A tryptophan sits among the helices of our target, a bacterial RhuM family protein, in a hydrophobic patch bordered by charged and polar side chains.

Target sequence: SLDYDPSAKATKRFFAAIQNKLHYAIHGKTAAELIVDRANHKTKNMGLTTWEGSPNSKIHKYDVVVAKNYLNEEELNQMQRIVSSYLDMAELQAERHIPMTMEDWEKRLNGFLQLWDKEILNDAGKVSAALAKKHAESEFEKYRVTQDRLYKSDFDKFLELEDDTKKLEE

Starting minibinder, 83 residues: DDDDDDDDFSDEEVEEAVRIMQELQREFRRNAGDGDDDDLAMMSSETVLLGLAMMFIHMLPGKSPRIIKLIIRLIKKMLRQTR

Predicted starting complex, target first:
Amino acid sequence: SLDYDPSAKATKRFFAAIQNKLHYAIHGKTAAELIVDRANHKTKNMGLTTWEGSPNSKIHKYDVVVAKNYLNEEELNQMQRIVSSYLDMAELQAERHIPMTMEDWEKRLNGFLQLWDKEILNDAGKVSAALAKKHAESEFEKYRVTQDRLYKSDFDKFLELEDDTKKLEE
Amino acid sequence: DDDDDDDDFSDEEVEEAVRIMQELQREFRRNAGDGDDDDLAMMSSETVLLGLAMMFIHMLPGKSPRIIKLIIRLIKKMLRQTR
């Protein structure tokens, strides 16, 4: 069937390759390697610099397995600029109606990164995604106890503010 | 701020672009529901959005350049909103 497994797996591998090329170009590690390097329950925010609803929201299990969330501000800015610039190129190529395969786009990404004097990832890296996920989730289970205490304190403060607001509205 | 000439596209073109985006995201998520694909669950929104843009161009060669441009513009909008 046209909607099924071989195309989907090729697409997933393509996305993984894109992610690892971006991370490697920015900081010299794959996404998985970055997570293993920076996820640590003993550090501020478990090593995360950003997550859904940061900095006021609780860190969740799904936040700690995303390598982008461990990038510092400069690294994140570089990634976002590279992605935005590449999308501009993609828009121009689409207007020209030049057919391209996923492999063609991957080669163009390599060329684009080389124009920025970035090194190109040529292998799968040294850390599997499964090992990186296991590491991050294990660190999160240790971190969760501390976060739950901090979140409860902030929640109690929010309830006091909300109660005061209702009194003012009366 | 996403002030790239929004007035060039008709409501019908916007609706088609959104529908195509939703279909691509649904296809992506259906494939991500497989328990064997931990790599996909670990991907950043930037990577997913970039890959969706490339996959859209590859998978939908018969779409008008205007629809393709709008889809890429929507992806760039989503990228800015994920900060």

That tryptophan is W105. The binder's third helix lies against it and target F14, F15, I18 and Y86, while its fourth helix covers target L87 and its second reaches target A129 and K133. All structures and binding effects here come from computation, not measurement. Each mutant is compared with the parent sequence, meaning the best binder so far.

## Mutant 1: F28K, M42W, K76N, R83S

The F28K/M42W/K76N/R83S mutant underperforms the parent sequence in predicted binding. In the parent, binder F28 rests on target F15, and binder K76 forms salt bridges with target D88 and E91. Losing either interaction could hurt, but the mutant has no reliable placement to inspect.

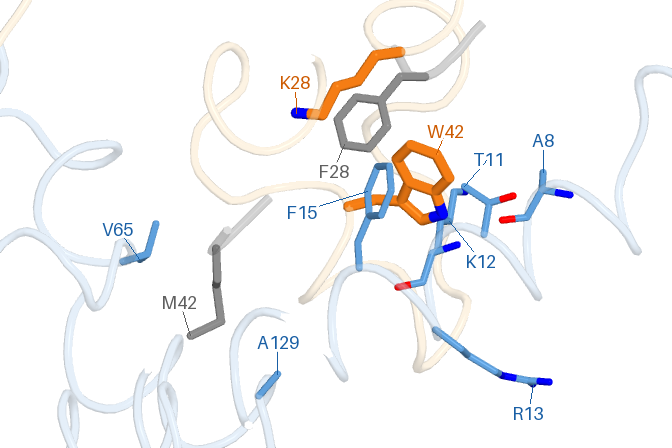
M42W and F28K overlaid on the parent's pose near target F15, V65 and A129, with old side chains gray, new ones orange and target residues blue. In every panel, a dashed line is a polar contact in that particular model; some don't hold up in repeat predictions, and the text doesn't count them.

## Mutant 2: L40M

Introduce L40M and you get no real shift in predicted binding. Both side chains lie against target K12, and presumably either suits the lysine's hydrocarbon stem. The parent stays.

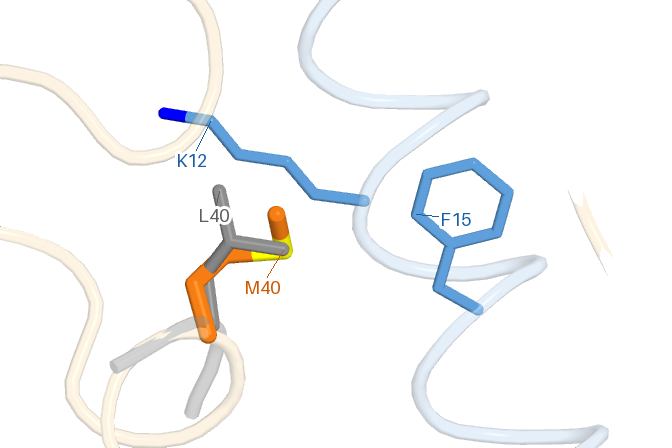
L40M beside target K12 and F15.

## Mutant 3: F28Y, N31D, E46K

Modeling suggests that F28Y, N31D and E46K greatly loosen binding. Binder E46 normally pairs with target K68 and hydrogen-bonds to target Q80, so a lysine there would bring like charges together. Repulsion is plausible, though the placement is uncertain and the other substitutions may contribute.

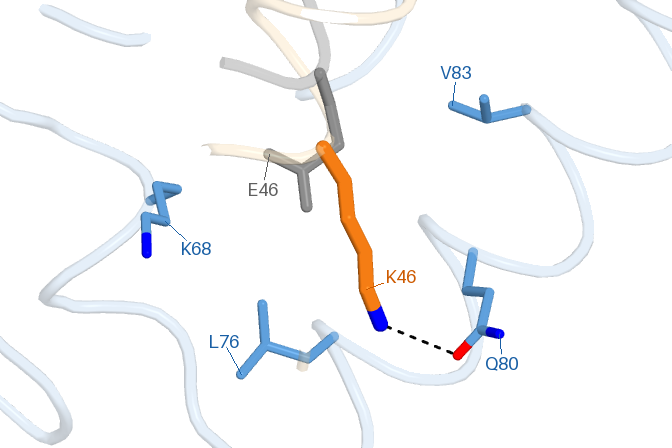
E46K near target K68, L76, Q80 and V83.

## Mutant 4: R30H, T47I, L50M, M54F

Introducing R30H, T47I, L50M and M54F keeps predicted affinity about level, and the parent stays. Binder positions 47, 50 and 54 all leave target I18, but I47 finds target M79, M50 meets target V83, and F54 retains target Y86 and W105. These look like offsetting hydrophobic trades. Binder position 30 makes no lasting contact either way.

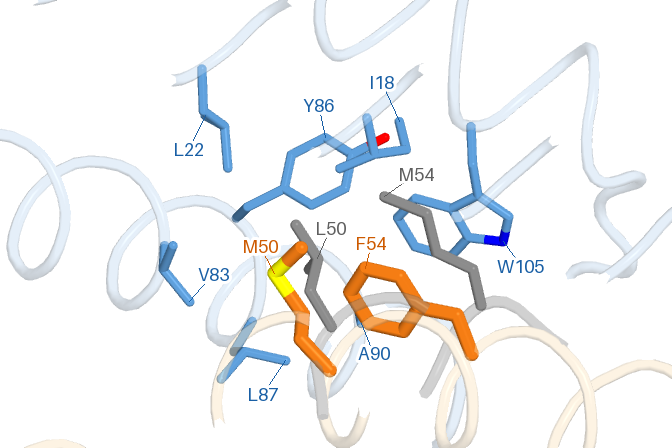
M54F and L50M among target I18, V83, Y86 and W105.

## Mutant 5: A41M, M42L, A53V, M55P

For predicted binding, the combination of A41M, M42L, A53V and M55P is neutral, and it is not kept. Binder L42 gains target A32 and I35, while binder P55 exchanges target T11 and F15 for Y4, F14 and M102. Polar contacts lost elsewhere may cancel any gain.

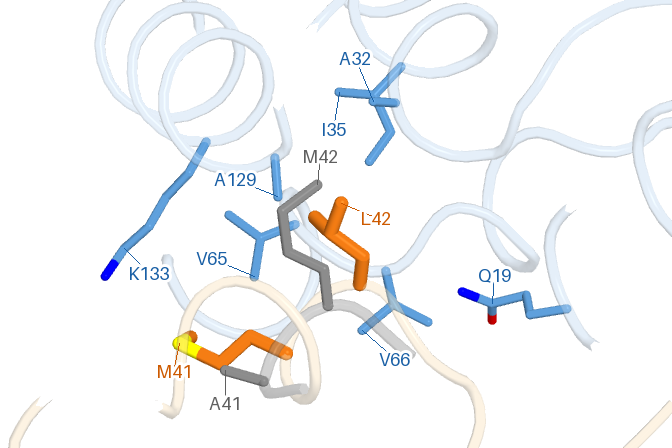
M42L and A41M near target A32, I35, V65 and A129.

## Mutant 6: D37E, L52A, I72T, K76Y

Here's the takeaway for D37E, L52A, I72T and K76Y: predicted binding deteriorates sharply. The binder gives up hydrophobic bulk that lay against target F15 and L87, along with the charge facing target D88 and E91. No dependable complex emerges, so these are only likely causes.

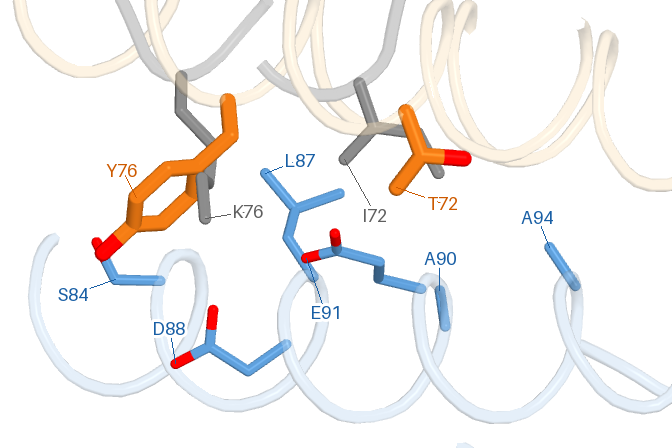
K76Y and I72T near target L87, D88, A90 and E91.

## Mutant 7: N31E, S45P

The N31E/S45P mutant parallels the parent sequence in predicted binding and is set aside. Binder E31 only grazes the surface, losing the backbone hydrogen bond to target K12, while binder P45 settles against target K68. The effects may be small, or may cancel.

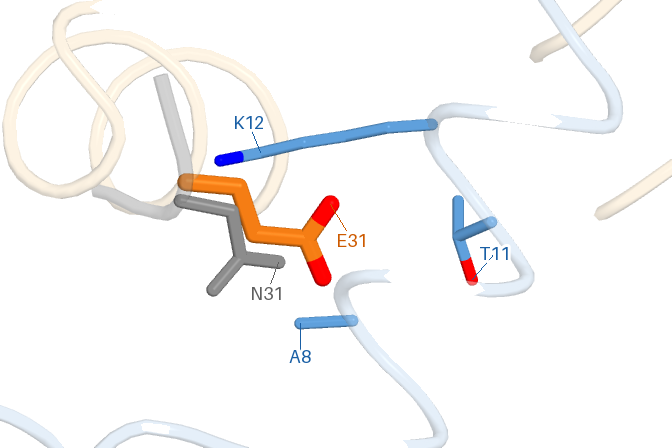
N31E near target A8, T11 and K12.

## Mutant 8: F28W, D37L

Introduce F28W and D37L and predicted binding stays about the same, so the parent stands. Binder W28 still lies against target F15. Binder L37 loses the salt bridge to target K12, which suggests that this pairing is dispensable.

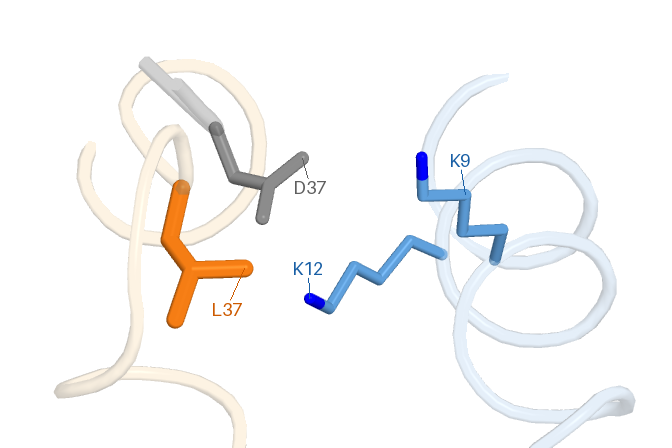
D37L near target K9 and K12.

## Mutant 9: T47I, L50Q, I57L, R83D

The model suggests that T47I, L50Q, I57L and R83D loosen binding. Binder L50 normally sits among target I18, Y86 and L87, where a polar amide would probably be costly to bury. With several substitutions and no trustworthy structure, that remains a suspicion.

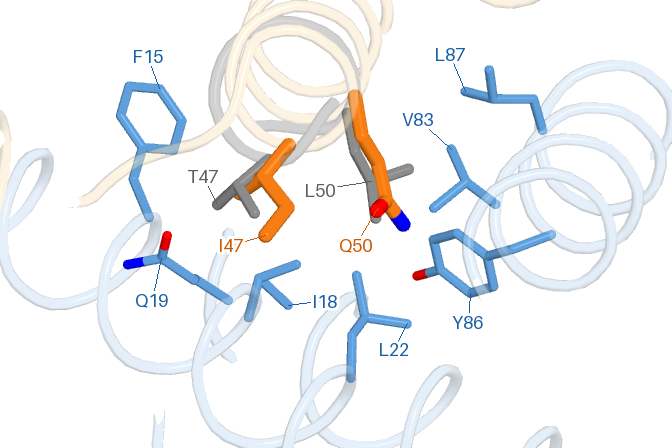
L50Q and T47I near target I18, Q19, Y86 and L87.

## Mutant 10: T47R, L50F, R83K

Introducing T47R, L50F and R83K lowers predicted affinity. Binder T47 and L50 both touch target I18 in the parent, and a long charged chain beside a rigid ring may crowd that spot. The mutant's position is too uncertain to confirm this.

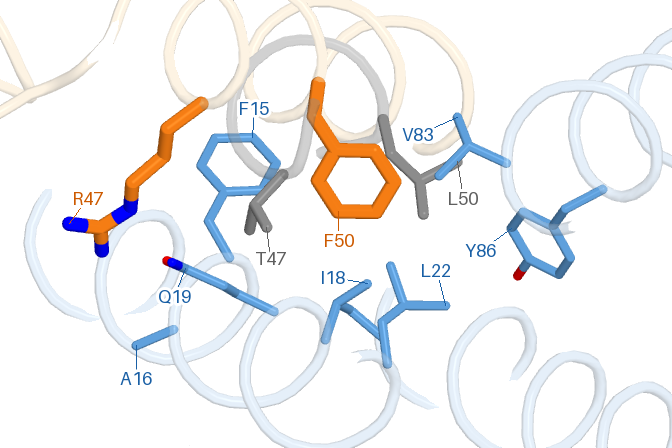
L50F and T47R near target I18, Q19, L22 and Y86.

## Mutant 11: M55F

For modeled binding, M55F is neutral and is not retained. The ring touches target T11 and F15 just as methionine does, so this position appears to accept different hydrophobic shapes.

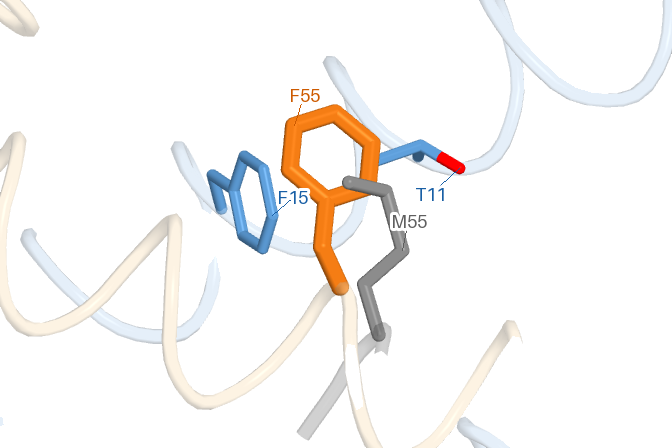
M55F beside target T11 and F15.

## Mutant 12: M43L, H58A

The takeaway for M43L and H58A is that predicted binding improves, making this the parent sequence. Binder L43 keeps target F15 and Q19 but releases A16. Binder A58 stays against target T101 and M102, trading a hydrogen bond to the target's M100 backbone for one to its S1 backbone. Nearby, binder M55 reaches target M102. Better seating may explain the gain, but neither substitution can be credited alone.

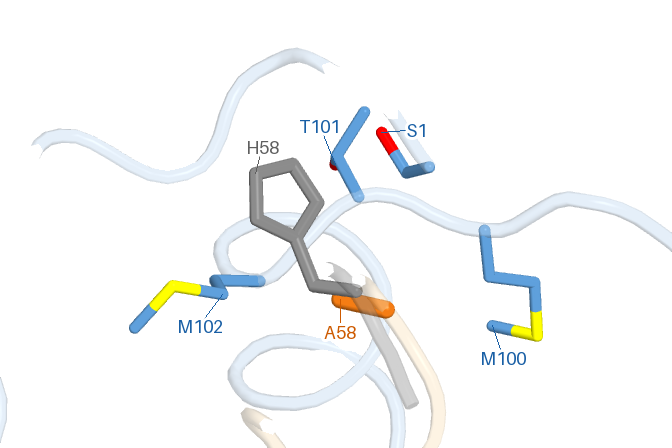
H58A near target S1, M100, T101 and M102.

## Mutant 13: I57L

The I57L mutant outperforms the parent sequence in predicted binding and replaces it. Leucine keeps target W105 and leaves target A90, while binder L50 gains target L22 and binder E46 gains target M79. Moving the side chain's branch may let the helix settle better. This also suggests that I57L is not the problem in mutant 9, although the background differs.

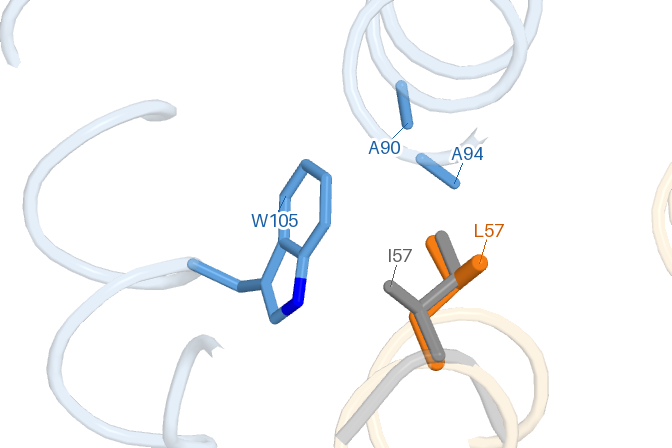
I57L near target A90, A94 and W105.

## Mutant 14: A32V, D38A, A41Q, S45P

Introduce A32V, D38A, A41Q and S45P and you get improved predicted binding, so all are carried forward. Binder A38 gives up the salt bridge to target K133 but nestles against it and target A129, while binder Q41 hydrogen-bonds to that lysine. Binder M42 gains target A31 and A32, P45 leans on target K68, and V32 merely skims target K12. Repacking around the binder's second helix seems a reasonable explanation.

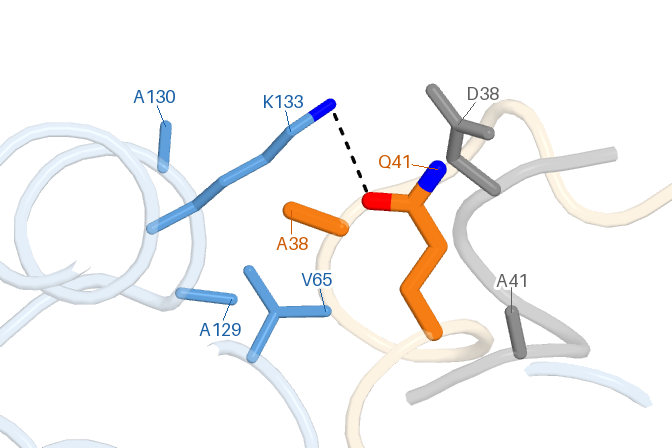
D38A and A41Q near target A129 and K133, with the old binder overlaid on the new pose.

## Mutant 15: A38S, G51D, K69M

The modeled complex suggests that A38S, G51D and K69M greatly loosen binding. Binder G51 lies close to target F14, F15 and I18, a poor environment for a carboxylate. That mismatch may be why the mutant docks differently, with binder D51 pairing with target K68 and binder S38 out of steady contact. Binder M69 still touches target E91.

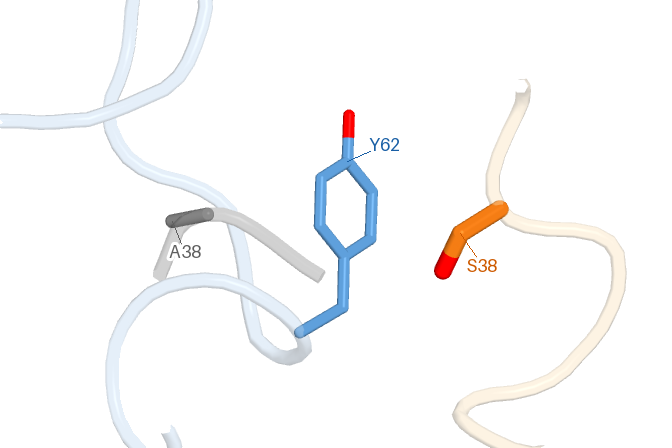
A38S with target Y62, the old binder overlaid on the new pose.

## Mutant 16: N31G, P45W

Introducing N31G and P45W lowers predicted affinity. Binder position 31 loses its packing against target A8 and T11, and position 45 lets go of target K68. Both losses could matter, and glycine may also destabilize the binder's first helix.

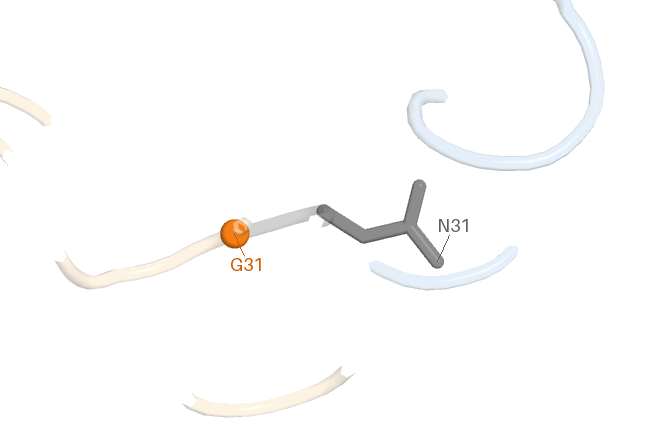
N31G, with the old binder overlaid on the new pose and no target residue near enough to draw.

## Mutant 17: L40M, S44D, M59R

For predicted binding, the combination of L40M, S44D and M59R is beneficial, and it is kept. Binder D44 preserves serine's contacts and adds hydrogen bonds to target H23 and the target K68 backbone. Elsewhere, binder R83 gains target E73 and N77. Since L40M alone is neutral in an earlier parent and binder R59 makes no lasting contact, S44D is the likeliest contributor, though it is never tested alone.

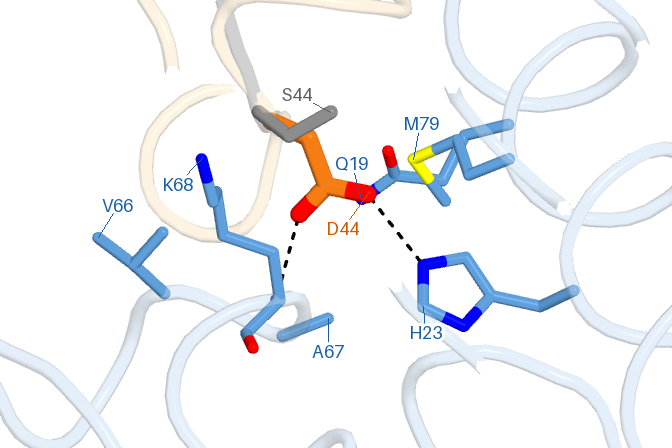
S44D among target Q19, H23 and K68.

## The resulting design

Mutant 17 is the best overall and is predicted to bind far better than the start. It carries A32V, D38A, L40M, A41Q, M43L, S44D, S45P, I57L, H58A and M59R.

Final sequence: DDDDDDDDFSDEEVEEAVRIMQELQREFRRNVGDGDDADMQMLDPETVLLGLAMMFLARLPGKSPRIIKLIIRLIKKMLRQTR

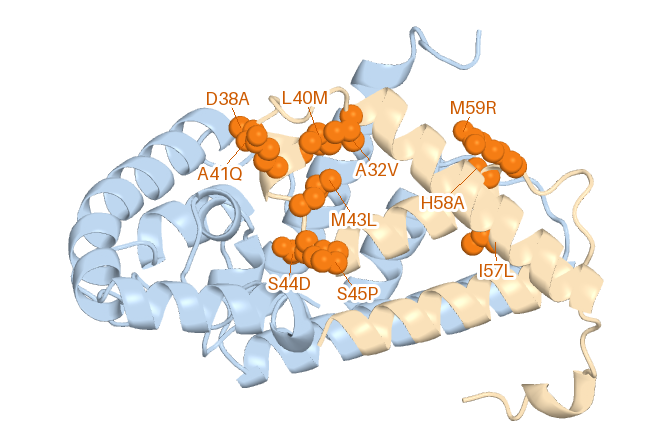
The final complex, with the target pale blue, the binder pale orange and side chains that differ from the start as orange spheres.

## What this target wants

The predictions favor a hydrophobic center, with binder L50, M54 and L57 covering the surface formed by target I18, Y86 and W105. Leucine is preferred over isoleucine at binder position 57, the only gain traced to a single substitution. Binder F28, L43 and M55 cover target F15, a small A58 fits beside target M102, and I72 and L79 extend the nonpolar face over target L87 and V83.

Around that center, the favored design uses compact side chains at binder positions 38 and 45 and a hydrophobic one at 42. Its polar partners are matched: binder Q41 with target K133, D44 with target H23, E46 with target K68, and K76 with target D88.

The predictions disfavor reversing the charge at binder position 46, removing it at 76, placing polar or charged groups at 50 or 51, crowding 47 and 50, and losing packing at 31 and 45 together. Each of those warnings is an inference from mutants with several substitutions.